A cysteine in a loop of the target, an HNH domain-containing protein from a termite gut metagenome, sits at the heart of this site, with several heavy-chain side chains of the starting antibody Fv gathered around it. Nothing here is measured: the structures are computed, and the effect of each change is inferred from those models.

Target sequence, possibly one domain of the protein: MEEETHWVYNGKNTSRWTYSYAWIYYWEENTGLTAHRCSACGDVTGKLVGAHVYKAGILGRRTSRLDRNYYIVPLCYSCNNFNNDYKFKVTSIFVPVPSNN

Starting binder: VH: EVQLQESGPSLVKPSQTLSLTCSVTGDSVTSDAWSWIRKFPGNKLEYMGYIAFNGQTFYHPSLKSRISITRDTSKNQYYLQLNSVTTEDTATYYCARSSLDYWGQGTSVTVSS VL: DIVLTQSPATLSVTPGDSVSLSCRASQSILEALHWYQQKSHESPRLLIKYANELESGIPSRFSGSGSGTDFTLSINSVETEDFGMYFCQQSYNWPYTFGGGTKLEIK

Modelled complex:
Amino acid sequence: MEEETHWVYNGKNTSRWTYSYAWIYYWEENTGLTAHRCSACGDVTGKLVGAHVYKAGILGRRTSRLDRNYYIVPLCYSCNNFNNDYKFKVTSIFVPVPSNN
Amino acid sequence: EVQLQESGPSLVKPSQTLSLTCSVTGDSVTSDAWSWIRKFPGNKLEYMGYIAFNGQTFYHPSLKSRISITRDTSKNQYYLQLNSVTTEDTATYYCARSSLDYWGQGTSVTVSS
Amino acid sequence: DIVLTQSPATLSVTPGDSVSLSCRASQSILEALHWYQQKSHESPRLLIKYANELESGIPSRFSGSGSGTDFTLSINSVETEDFGMYFCQQSYNWPYTFGGGTKLEIK
């Protein structure tokens, strides 16, 4: 898997987050890597969470027409707390959120 | 060892632009996030903003119309520009890694006619 | 913005005393609270990150505790080099903010 850079928004649908395990562990299992830095700011010294994001659209669109999935990426607390109306750049391996069965 | 050193003028006139440089050694400006912090007379600290490893910037809302943080990866430096300064911008300015584990020595800036 | 309130403003002690410094947040910041020391004519120095993680190179007489809104920096057996200003800082929400500081001075 390769790192990609995308403009994203934080995901806010909490009903999909009722699972009991930490999402940072899900990201590490799916990538085979250890999360070492915040994917938005690059901080290597902070605690990281497995944050839910979706890709921003282009040409003035809020959401991407080519990719409507939600993804898990490592973020620090502050980058995970961005207002939902604020898009930001993320450089990470984008791990798809598990599908609802 | 990560080291940071501020440089720039110690005196700026009101309405001018304050420009400071931070020189970084022991780490790359593209591998971490880099901040500007200021300390006002009276020991009040303000986290002014930072530039992330991927080049995006985050600014304190009270400064957003006047502040710019940029970098030069070939010189391993990052910069503060603060436009339209007033005497209220008189402070000691620090550059620091965004997690604030490494700081420059600080540079005193006075805004006066 | 998240307001951090430090108390007391000044704390006068004799070397060898054990002390506690308080930082209270205006809303929960989980454990994203950091402590700094600043002596006269020096830059701030990180002591404790994430409420209770001692920074490398910091003496073990320093410790931190708390989560949510109430945080404490403790110094067990204050030494003469410990006198100076102490600041808390939150990294939970942008913009990041600092407390107003506590001055630790010799009695």
């Amino acid at each position: 898997m390769e790192e990609e850079t995308h403009w994203v928004y934080n995901g806010k649908n909490t009903s999909r987050w009722t699972y009991s395990y930490a999402w940072i562990y899900y990201w590490e299992e799916n990538t085979g890597l250890t999360a070492h830095r915040c994917s938005a700011c690059g901080d290597v010294t902070g605690k990281l969470v497995g944050a839910h994001v979706y890709k921003a659209g282009i040409l003035g669109r809020r959401t991407s027409r080519l990719d409507r999935n939600y993804y898990i990426v490592p973020l620090c607390y502050s980058c995970n707390n961005f207002n939902n109306d604020y898009k930001f750049k993320v450089t990470s391996i984008f791990v798809p959120v598990p599908s609802n069965n | 060892e990560v080291q940071l050193q501020e440089s720039g003028p110690s005196l700026v006139k009101p309405s001018q632009t304050l420009s400071l440089t931070c020189s970084v050694t022991g780490d790359s400006v593209t591998s971490d996030a880099w901040s500007w912090i200021r300390k006002f007379p009276g020991n009040k600290l303000e986290y002014m903003g930072y530039i992330a490893f991927n080049g995006q910037t985050f600014y304190h809302p009270s400064l957003k119309s006047r502040i710019s943080i940029t970098r030069d990866t070939s010189k391993n430096q990052y910069y503060l520009q603060l436009n339209s300064v007033t005497t209220e911008d008189t402070a000691t300015y620090y550059c620091a890694r965004s997690s604030l584990d490494y700081w420059g020595q600080g540079t005193s800036v006075t805004v006066s006619s | 913005d998240i307001v951090l309130t430090q108390s007391p403003a000044t704390l006068s002690v004799t070397p060898g005393d054990s002390v506690s410094l308080s930082c209270r947040a205006s809303q929960s910041i989980l454990e994203a609270l950091h402590w700094y020391q600043q002596k006269s004519h020096e830059s701030p120095r990180l002591l404790i990150k994430y409420a209770n993680e001692l920074e490398s190179g910091i003496p073990s007489r320093f410790s931190g505790s708390g989560s949510g809104t109430d945080f404490t920096l403790s110094i067990n057996s204050v030494e003469t080099e410990d006198f100076g200003m102490y600041f808390c800082q939150q990294s939970y929400n942008w913009p990041y903010t600092f407390g107003g500081g506590t001055k630790l001075e010799i009695k």

Binder residues carry H: for the heavy chain or L: for the light chain and are numbered sequentially along each; target residues have no prefix. At the start, CDR-H2 covers the loop around Cys41 and reaches Lys89 on a strand, while the light chain meets Lys47 and the helix bearing Tyr77, Ser78 and Asn81. Each variant is built on the running best, initially the starting binder, and compared with it.

The first variant is L:Glu31Asp, in CDR-L1. The glutamate lies against Lys47 and Tyr77, forming a salt bridge with the former and a hydrogen bond with the latter. When the change is introduced, the predicted complex is much weaker, with no reliable pose. Aspartate keeps the charge but is one carbon shorter, so it probably cannot reach both partners.

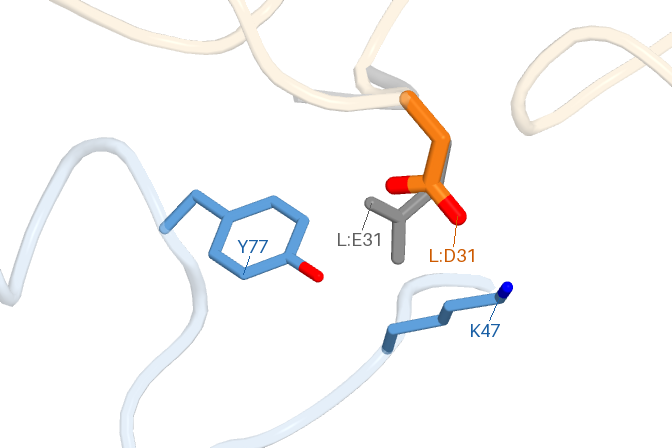
L:Glu31Asp beside Lys47 and Tyr77, with the old side chain gray, the new one orange and the target blue. In every panel, a dashed line is a polar contact in that particular model; a bond that most other predictions lack is treated as absent in the text.

H:Tyr50Glu/H:Ala52Tyr/L:Tyr92Leu replaces two CDR-H2 residues that touch Cys41, and a CDR-L3 tyrosine resting on Tyr77 and Asn81. In this variant, the modelled interaction is greatly weakened. No convincing pose emerges. Extra charge and bulk beside Cys41, or the loss of a ring against the helix, could each be responsible.

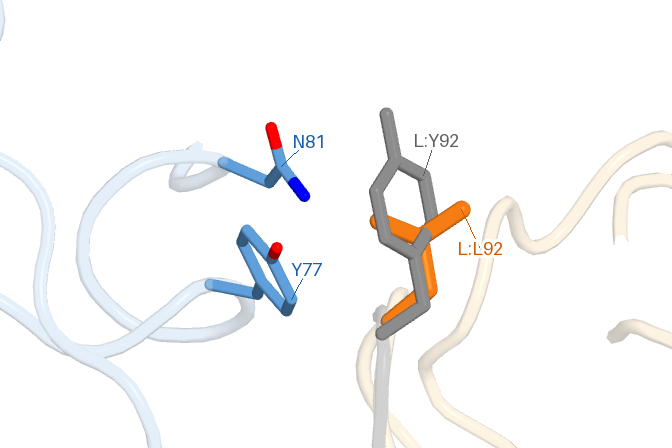
L:Tyr92Leu with Tyr77 and Asn81.

In H:Asn54Gln/H:Arg97Tyr/L:Glu31Met, the outgoing asparagine hydrogen-bonds with Lys89, the arginine only grazes Thr45, and the glutamate holds Lys47 and Tyr77. This variant is predicted to bind far less tightly than the running best, and its placement is uncertain. Methionine cannot make the glutamate's salt bridge, though the other changes may also contribute.

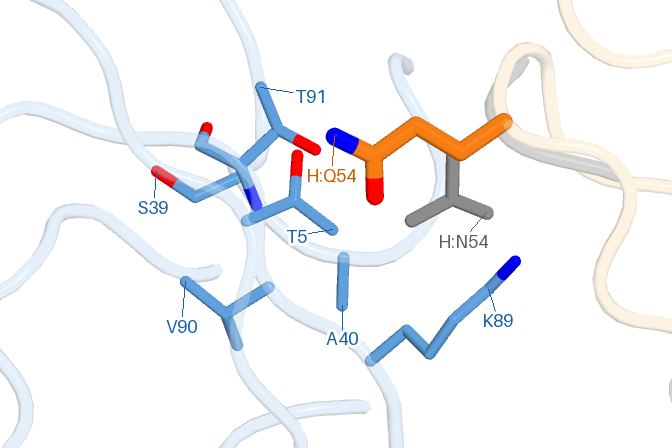
H:Asn54Gln near Ser39, Ala40, Lys89 and Thr91.

H:Ala33Gly/H:Phe53Ala trims a CDR-H1 methyl group touching Cys41 and a CDR-H2 ring spread over Arg37, Ser39 to Gly42, and Thr91. The variant gains predicted affinity and becomes the running best. H:Gly33 and H:Ala53 both hydrogen-bond to Asp43 through their backbones, and H:Ala53 sits against Gly42 and Asp43. H:Asn54 gives up some contact with Lys89 for a backbone bond to Cys41, and L:Trp94 meets Phe82. The smaller side chains may together let the backbones approach more closely.

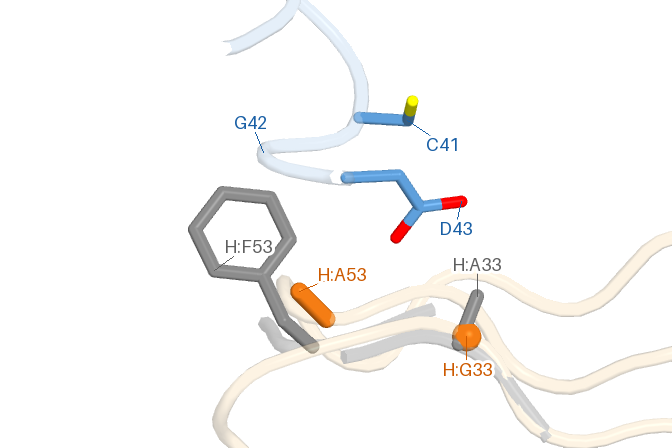
H:Phe53Ala and H:Ala33Gly with Cys41, Gly42 and Asp43.

L:Glu53Asp/L:Tyr92Phe/L:Tyr96Asn alters a CDR-L2 salt bridge to Lys47, the ring on Tyr77 and Asn81, and a CDR-L3 hydrogen bond to Ser78. These changes likely make the Fv a far looser binder, and the model cannot settle on a pose. The shorter residues at L:53 and L:96 may fall short of their partners, but no single change can be blamed.

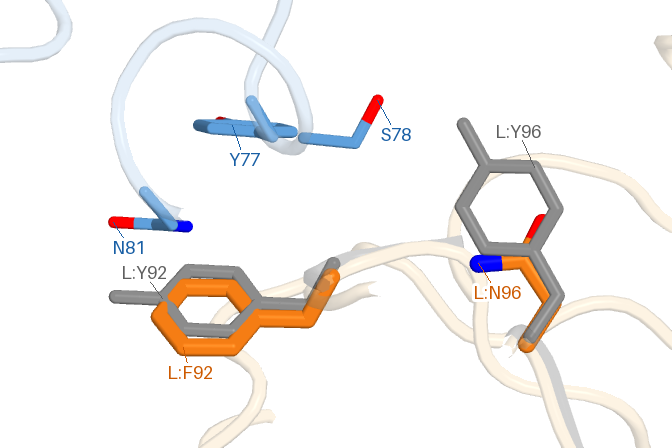
L:Tyr92Phe and L:Tyr96Asn with Tyr77, Ser78 and Asn81.

H:Asp32Ala removes a CDR-H1 negative charge lying close to the similarly charged Asp43. With alanine there, the computed complex is much weaker and has no dependable pose. Relieving repulsion would ordinarily help, so the contacts do not explain this result.

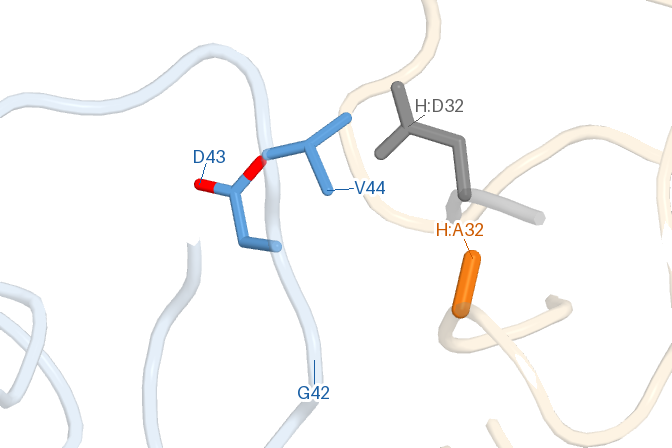
H:Asp32Ala beside Gly42, Asp43 and Val44.

L:Tyr92Arg/L:Trp94Tyr changes two CDR-L3 aromatics. The tyrosine lies on Tyr77 and Asn81, with backbone hydrogen bonds to Ser78 and Asn81, and the tryptophan touches Phe82. In this variant, the predicted interaction is weakened. The Fv adopts a different pose, where L:Arg92 lies on Phe82 and L:Tyr94 makes no lasting contact. Losing the hold of L:92 on the helix is a plausible cause.

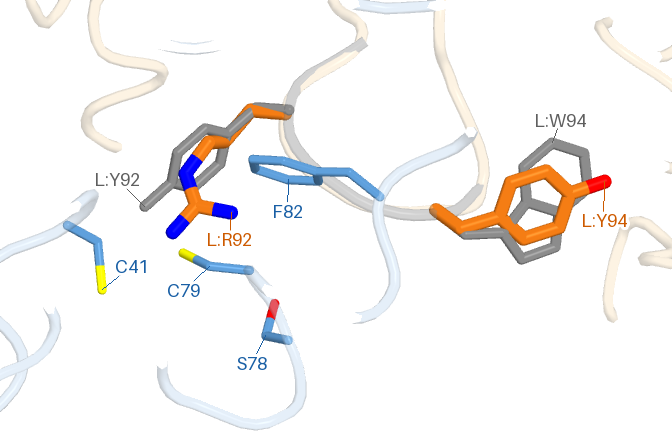
L:Tyr92Arg and L:Trp94Tyr with Cys41, Ser78, Cys79 and Phe82.

H:Ala53Ser/L:Leu30Val swaps the alanine against Gly42 and Asp43 and a CDR-L1 leucine against Tyr77. The variant is expected to bind far less tightly than the running best. With no trustworthy pose, the cause is open: valine may not reach Tyr77, or the serine hydroxyl may lack a partner.

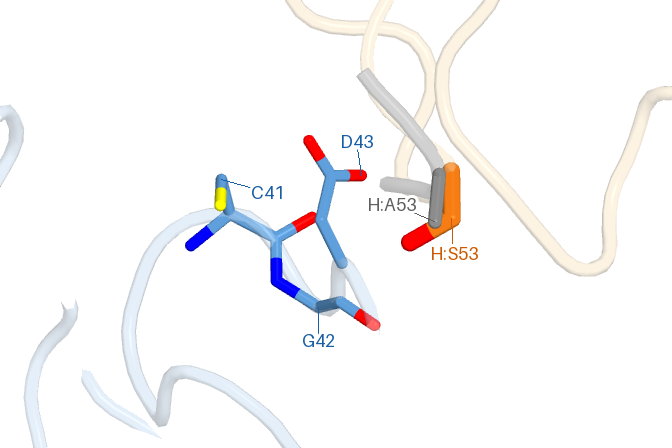
H:Ala53Ser with Cys41, Gly42 and Asp43.

L:Trp94Asn puts a small amide in place of the ring touching Phe82. The variant loses a great deal of predicted affinity, and no clear pose remains. This version of the binder may depend on the aromatic contact with Phe82.

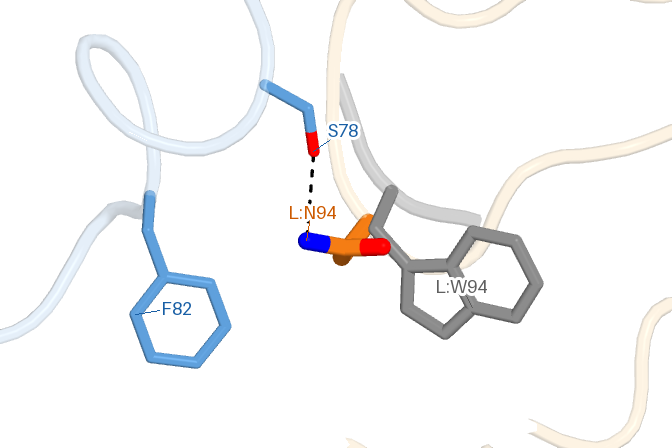
L:Trp94Asn with Ser78 and Phe82.

H:Ser31Val replaces a CDR-H1 serine whose backbone hydrogen-bonds to Arg37. The change likely makes the Fv a looser binder than the running best. Valine loses that bond and only brushes Arg37 and Gly42 to Val44, while L:Glu31 stops packing against Tyr77. The branched side chain may nudge the Fv out of position.

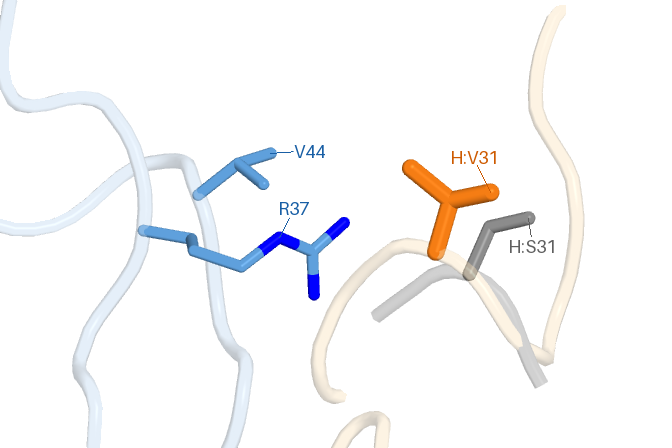
H:Ser31Val with Arg37 and Val44.

L:Glu31Thr returns to the glutamate, which in the running best touches Lys47 and hydrogen-bonds to Tyr77. When threonine is introduced, the modelled complex is much weaker, without a credible pose. Like aspartate, threonine is probably too short, and it also lacks a charge to complement Lys47.

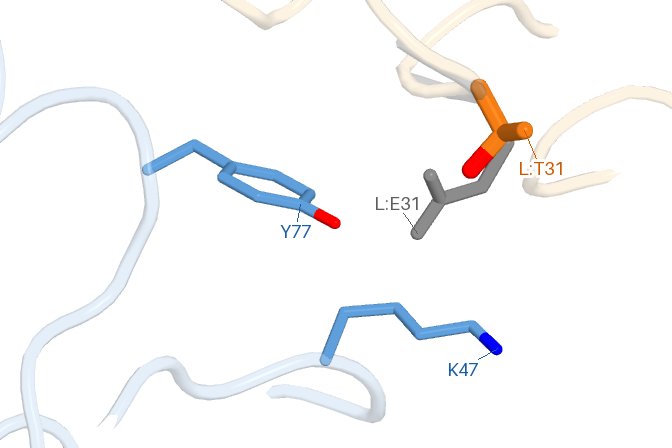
L:Glu31Thr with Lys47 and Tyr77.

H:Ser31Tyr/L:Ala32Leu enlarges two small residues, the serine bonded to Arg37 and a CDR-L1 alanine against Tyr77. In this variant, the computed interaction is severely weakened. The pose is unresolved, and crowding at either position is a reasonable guess.

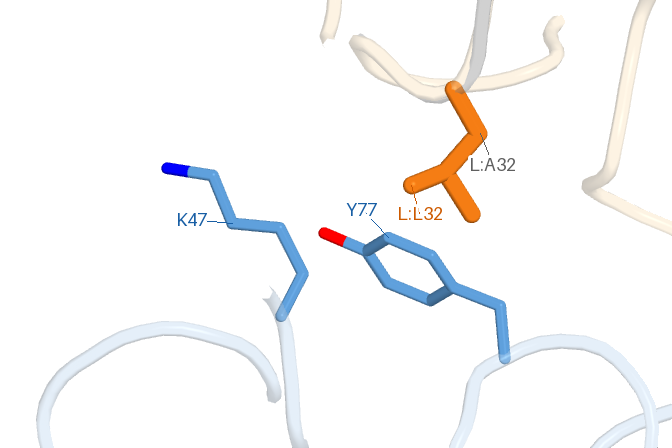
L:Ala32Leu with Lys47 and Tyr77.

H:Ser31Arg/L:Glu31Lys places positive charges at the serine next to Arg37 and the glutamate next to Lys47 and Tyr77. This variant is predicted to bind far less tightly than the running best and finds no consistent pose. Each new side chain would face a positive target residue, so repulsion is plausible on both chains.

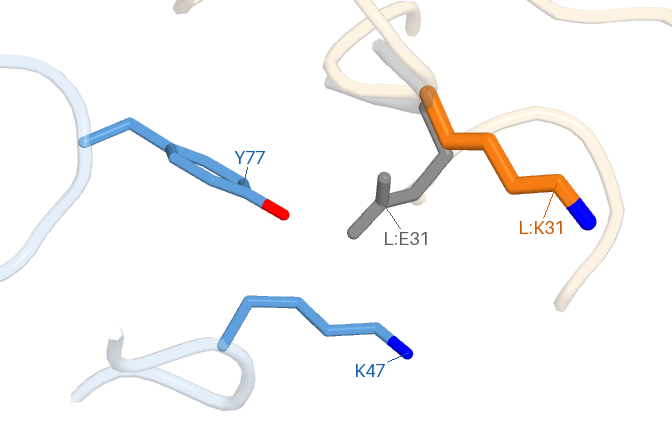
L:Glu31Lys with Lys47 and Tyr77.

H:Ala53Ile/H:Phe58Gln/L:Glu31Ser changes the alanine at Gly42 and Asp43, a CDR-H2 ring on Phe82, and the glutamate at Lys47 and Tyr77. The variant loses much of its predicted affinity and cannot be placed with confidence. Given the single changes at L:31, losing the glutamate may be enough, which leaves the other two effects unknown.

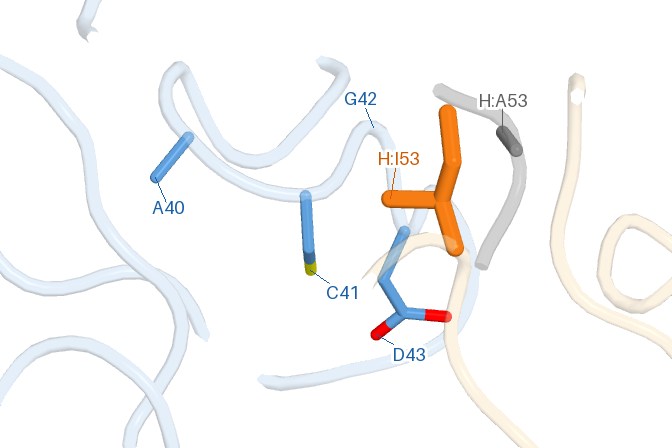
H:Ala53Ile beside Ala40, Cys41, Gly42 and Asp43.

H:Ala52Ser/H:Ala53Phe/H:Ser98Arg replaces the alanine on Cys41, the alanine on Gly42 and Asp43, and a CDR-H3 serine that scarcely reaches Asp43. These changes likely make the Fv a tighter binder, and the variant becomes the running best. The pose shifts. H:Ser52 stays on Cys41 and hydrogen-bonds to the Ala40 backbone, the restored H:Phe53 covers Arg37, Ser39, Cys41, Gly42 and Thr91, and H:Arg98 touches Cys41 and forms a salt bridge with Asp43.

H:Tyr50 regains Cys41 and H:Asn54 regains its contacts with Lys89, while H:Gly33 loses its bond to Asp43 and H:Asp32 is no longer near that charge. Better polar pairing with the loop may explain the gain, but the three changes share the credit.

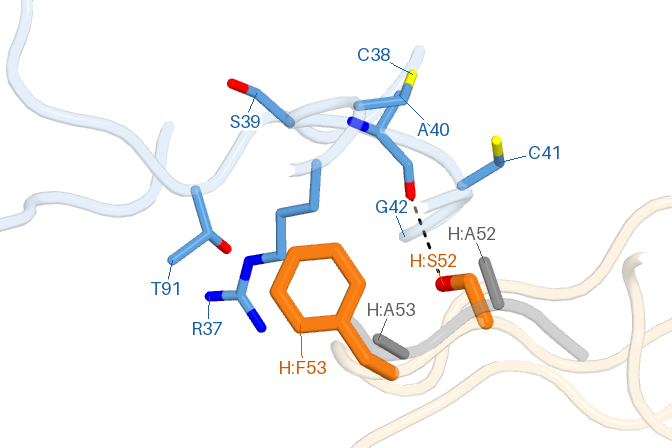
H:Ala53Phe and H:Ala52Ser with Arg37 through Gly42 and Thr91.

L:Trp94Asn is tried again on this running best, where the tryptophan makes only glancing contact with Ser78 and Phe82. When it is introduced, the predicted complex is tighter, and the change is kept. L:Asn94 rests against Phe82, H:Ser31 bonds to Arg37, and H:Asp32 touches Val44. H:Arg98 trades its salt bridge for a hydrogen bond to Ser78, while H:Phe53 leaves Cys41 and L:Asn93 loses a bond to Asn81. The same change was very costly earlier, which suggests that the ring became dispensable once the pose shifted.

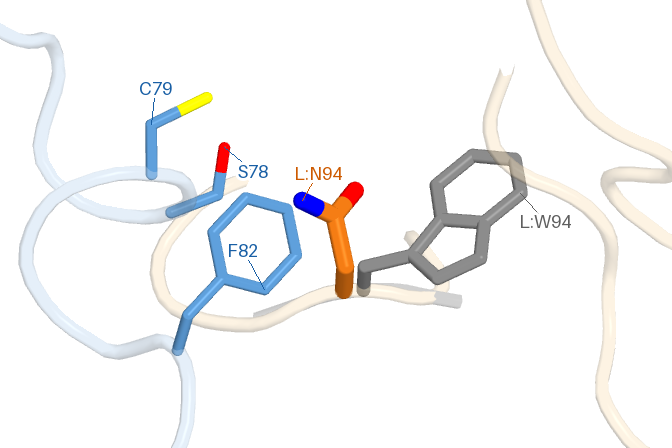
L:Trp94Asn with Ser78, Cys79 and Phe82.

This last variant is the best overall, with a confidently modelled interface and far better predicted binding than the start. Its net changes are H:Ala33Gly/H:Ala52Ser/H:Ser98Arg/L:Trp94Asn.

Final binder: VH: EVQLQESGPSLVKPSQTLSLTCSVTGDSVTSDGWSWIRKFPGNKLEYMGYISFNGQTFYHPSLKSRISITRDTSKNQYYLQLNSVTTEDTATYYCARRSLDYWGQGTSVTVSS VL: DIVLTQSPATLSVTPGDSVSLSCRASQSILEALHWYQQKSHESPRLLIKYANELESGIPSRFSGSGSGTDFTLSINSVETEDFGMYFCQQSYNNPYTFGGGTKLEIK

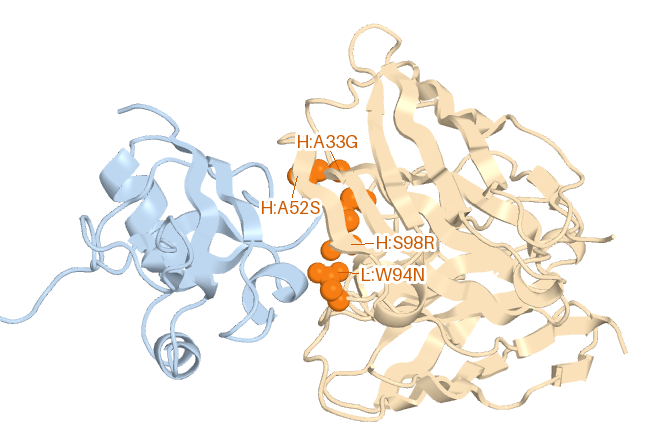
The whole final complex, with the target pale blue, the binder pale orange and side chains that differ from the start as orange spheres.

The predictions favor a binder that holds both the Cys41 loop and the Lys47–Tyr77 patch. On the light chain, the clearest preference is for a long acidic side chain at L:31, since aspartate and threonine each fare far worse than glutamate. In the best model, L:Leu30, L:Ala32, L:Tyr50 and L:Tyr92 surround Tyr77, and L:Glu53 supplies a second salt bridge to Lys47.

Around Cys41, the favored combination is glycine at H:33, tyrosine at H:50, a small hydrogen-bonding serine at H:52, phenylalanine at H:53 and a long arginine at H:98 reaching Asp43 and Ser78, though none is tested alone. The polar H:Asn54 and H:Gln56 hold Lys89, H:Ser99 bonds to Thr45, and H:Phe58 covers Phe82.

The models argue against shortening L:Glu31, enlarging H:Ser31, removing H:Asp32 despite its charge, and, less directly, adding positive charge beside Arg37 or Lys47. The preferred size at L:94, and perhaps at H:53, depends on the rest of the interface, so a change there is worth retesting whenever the pose moves.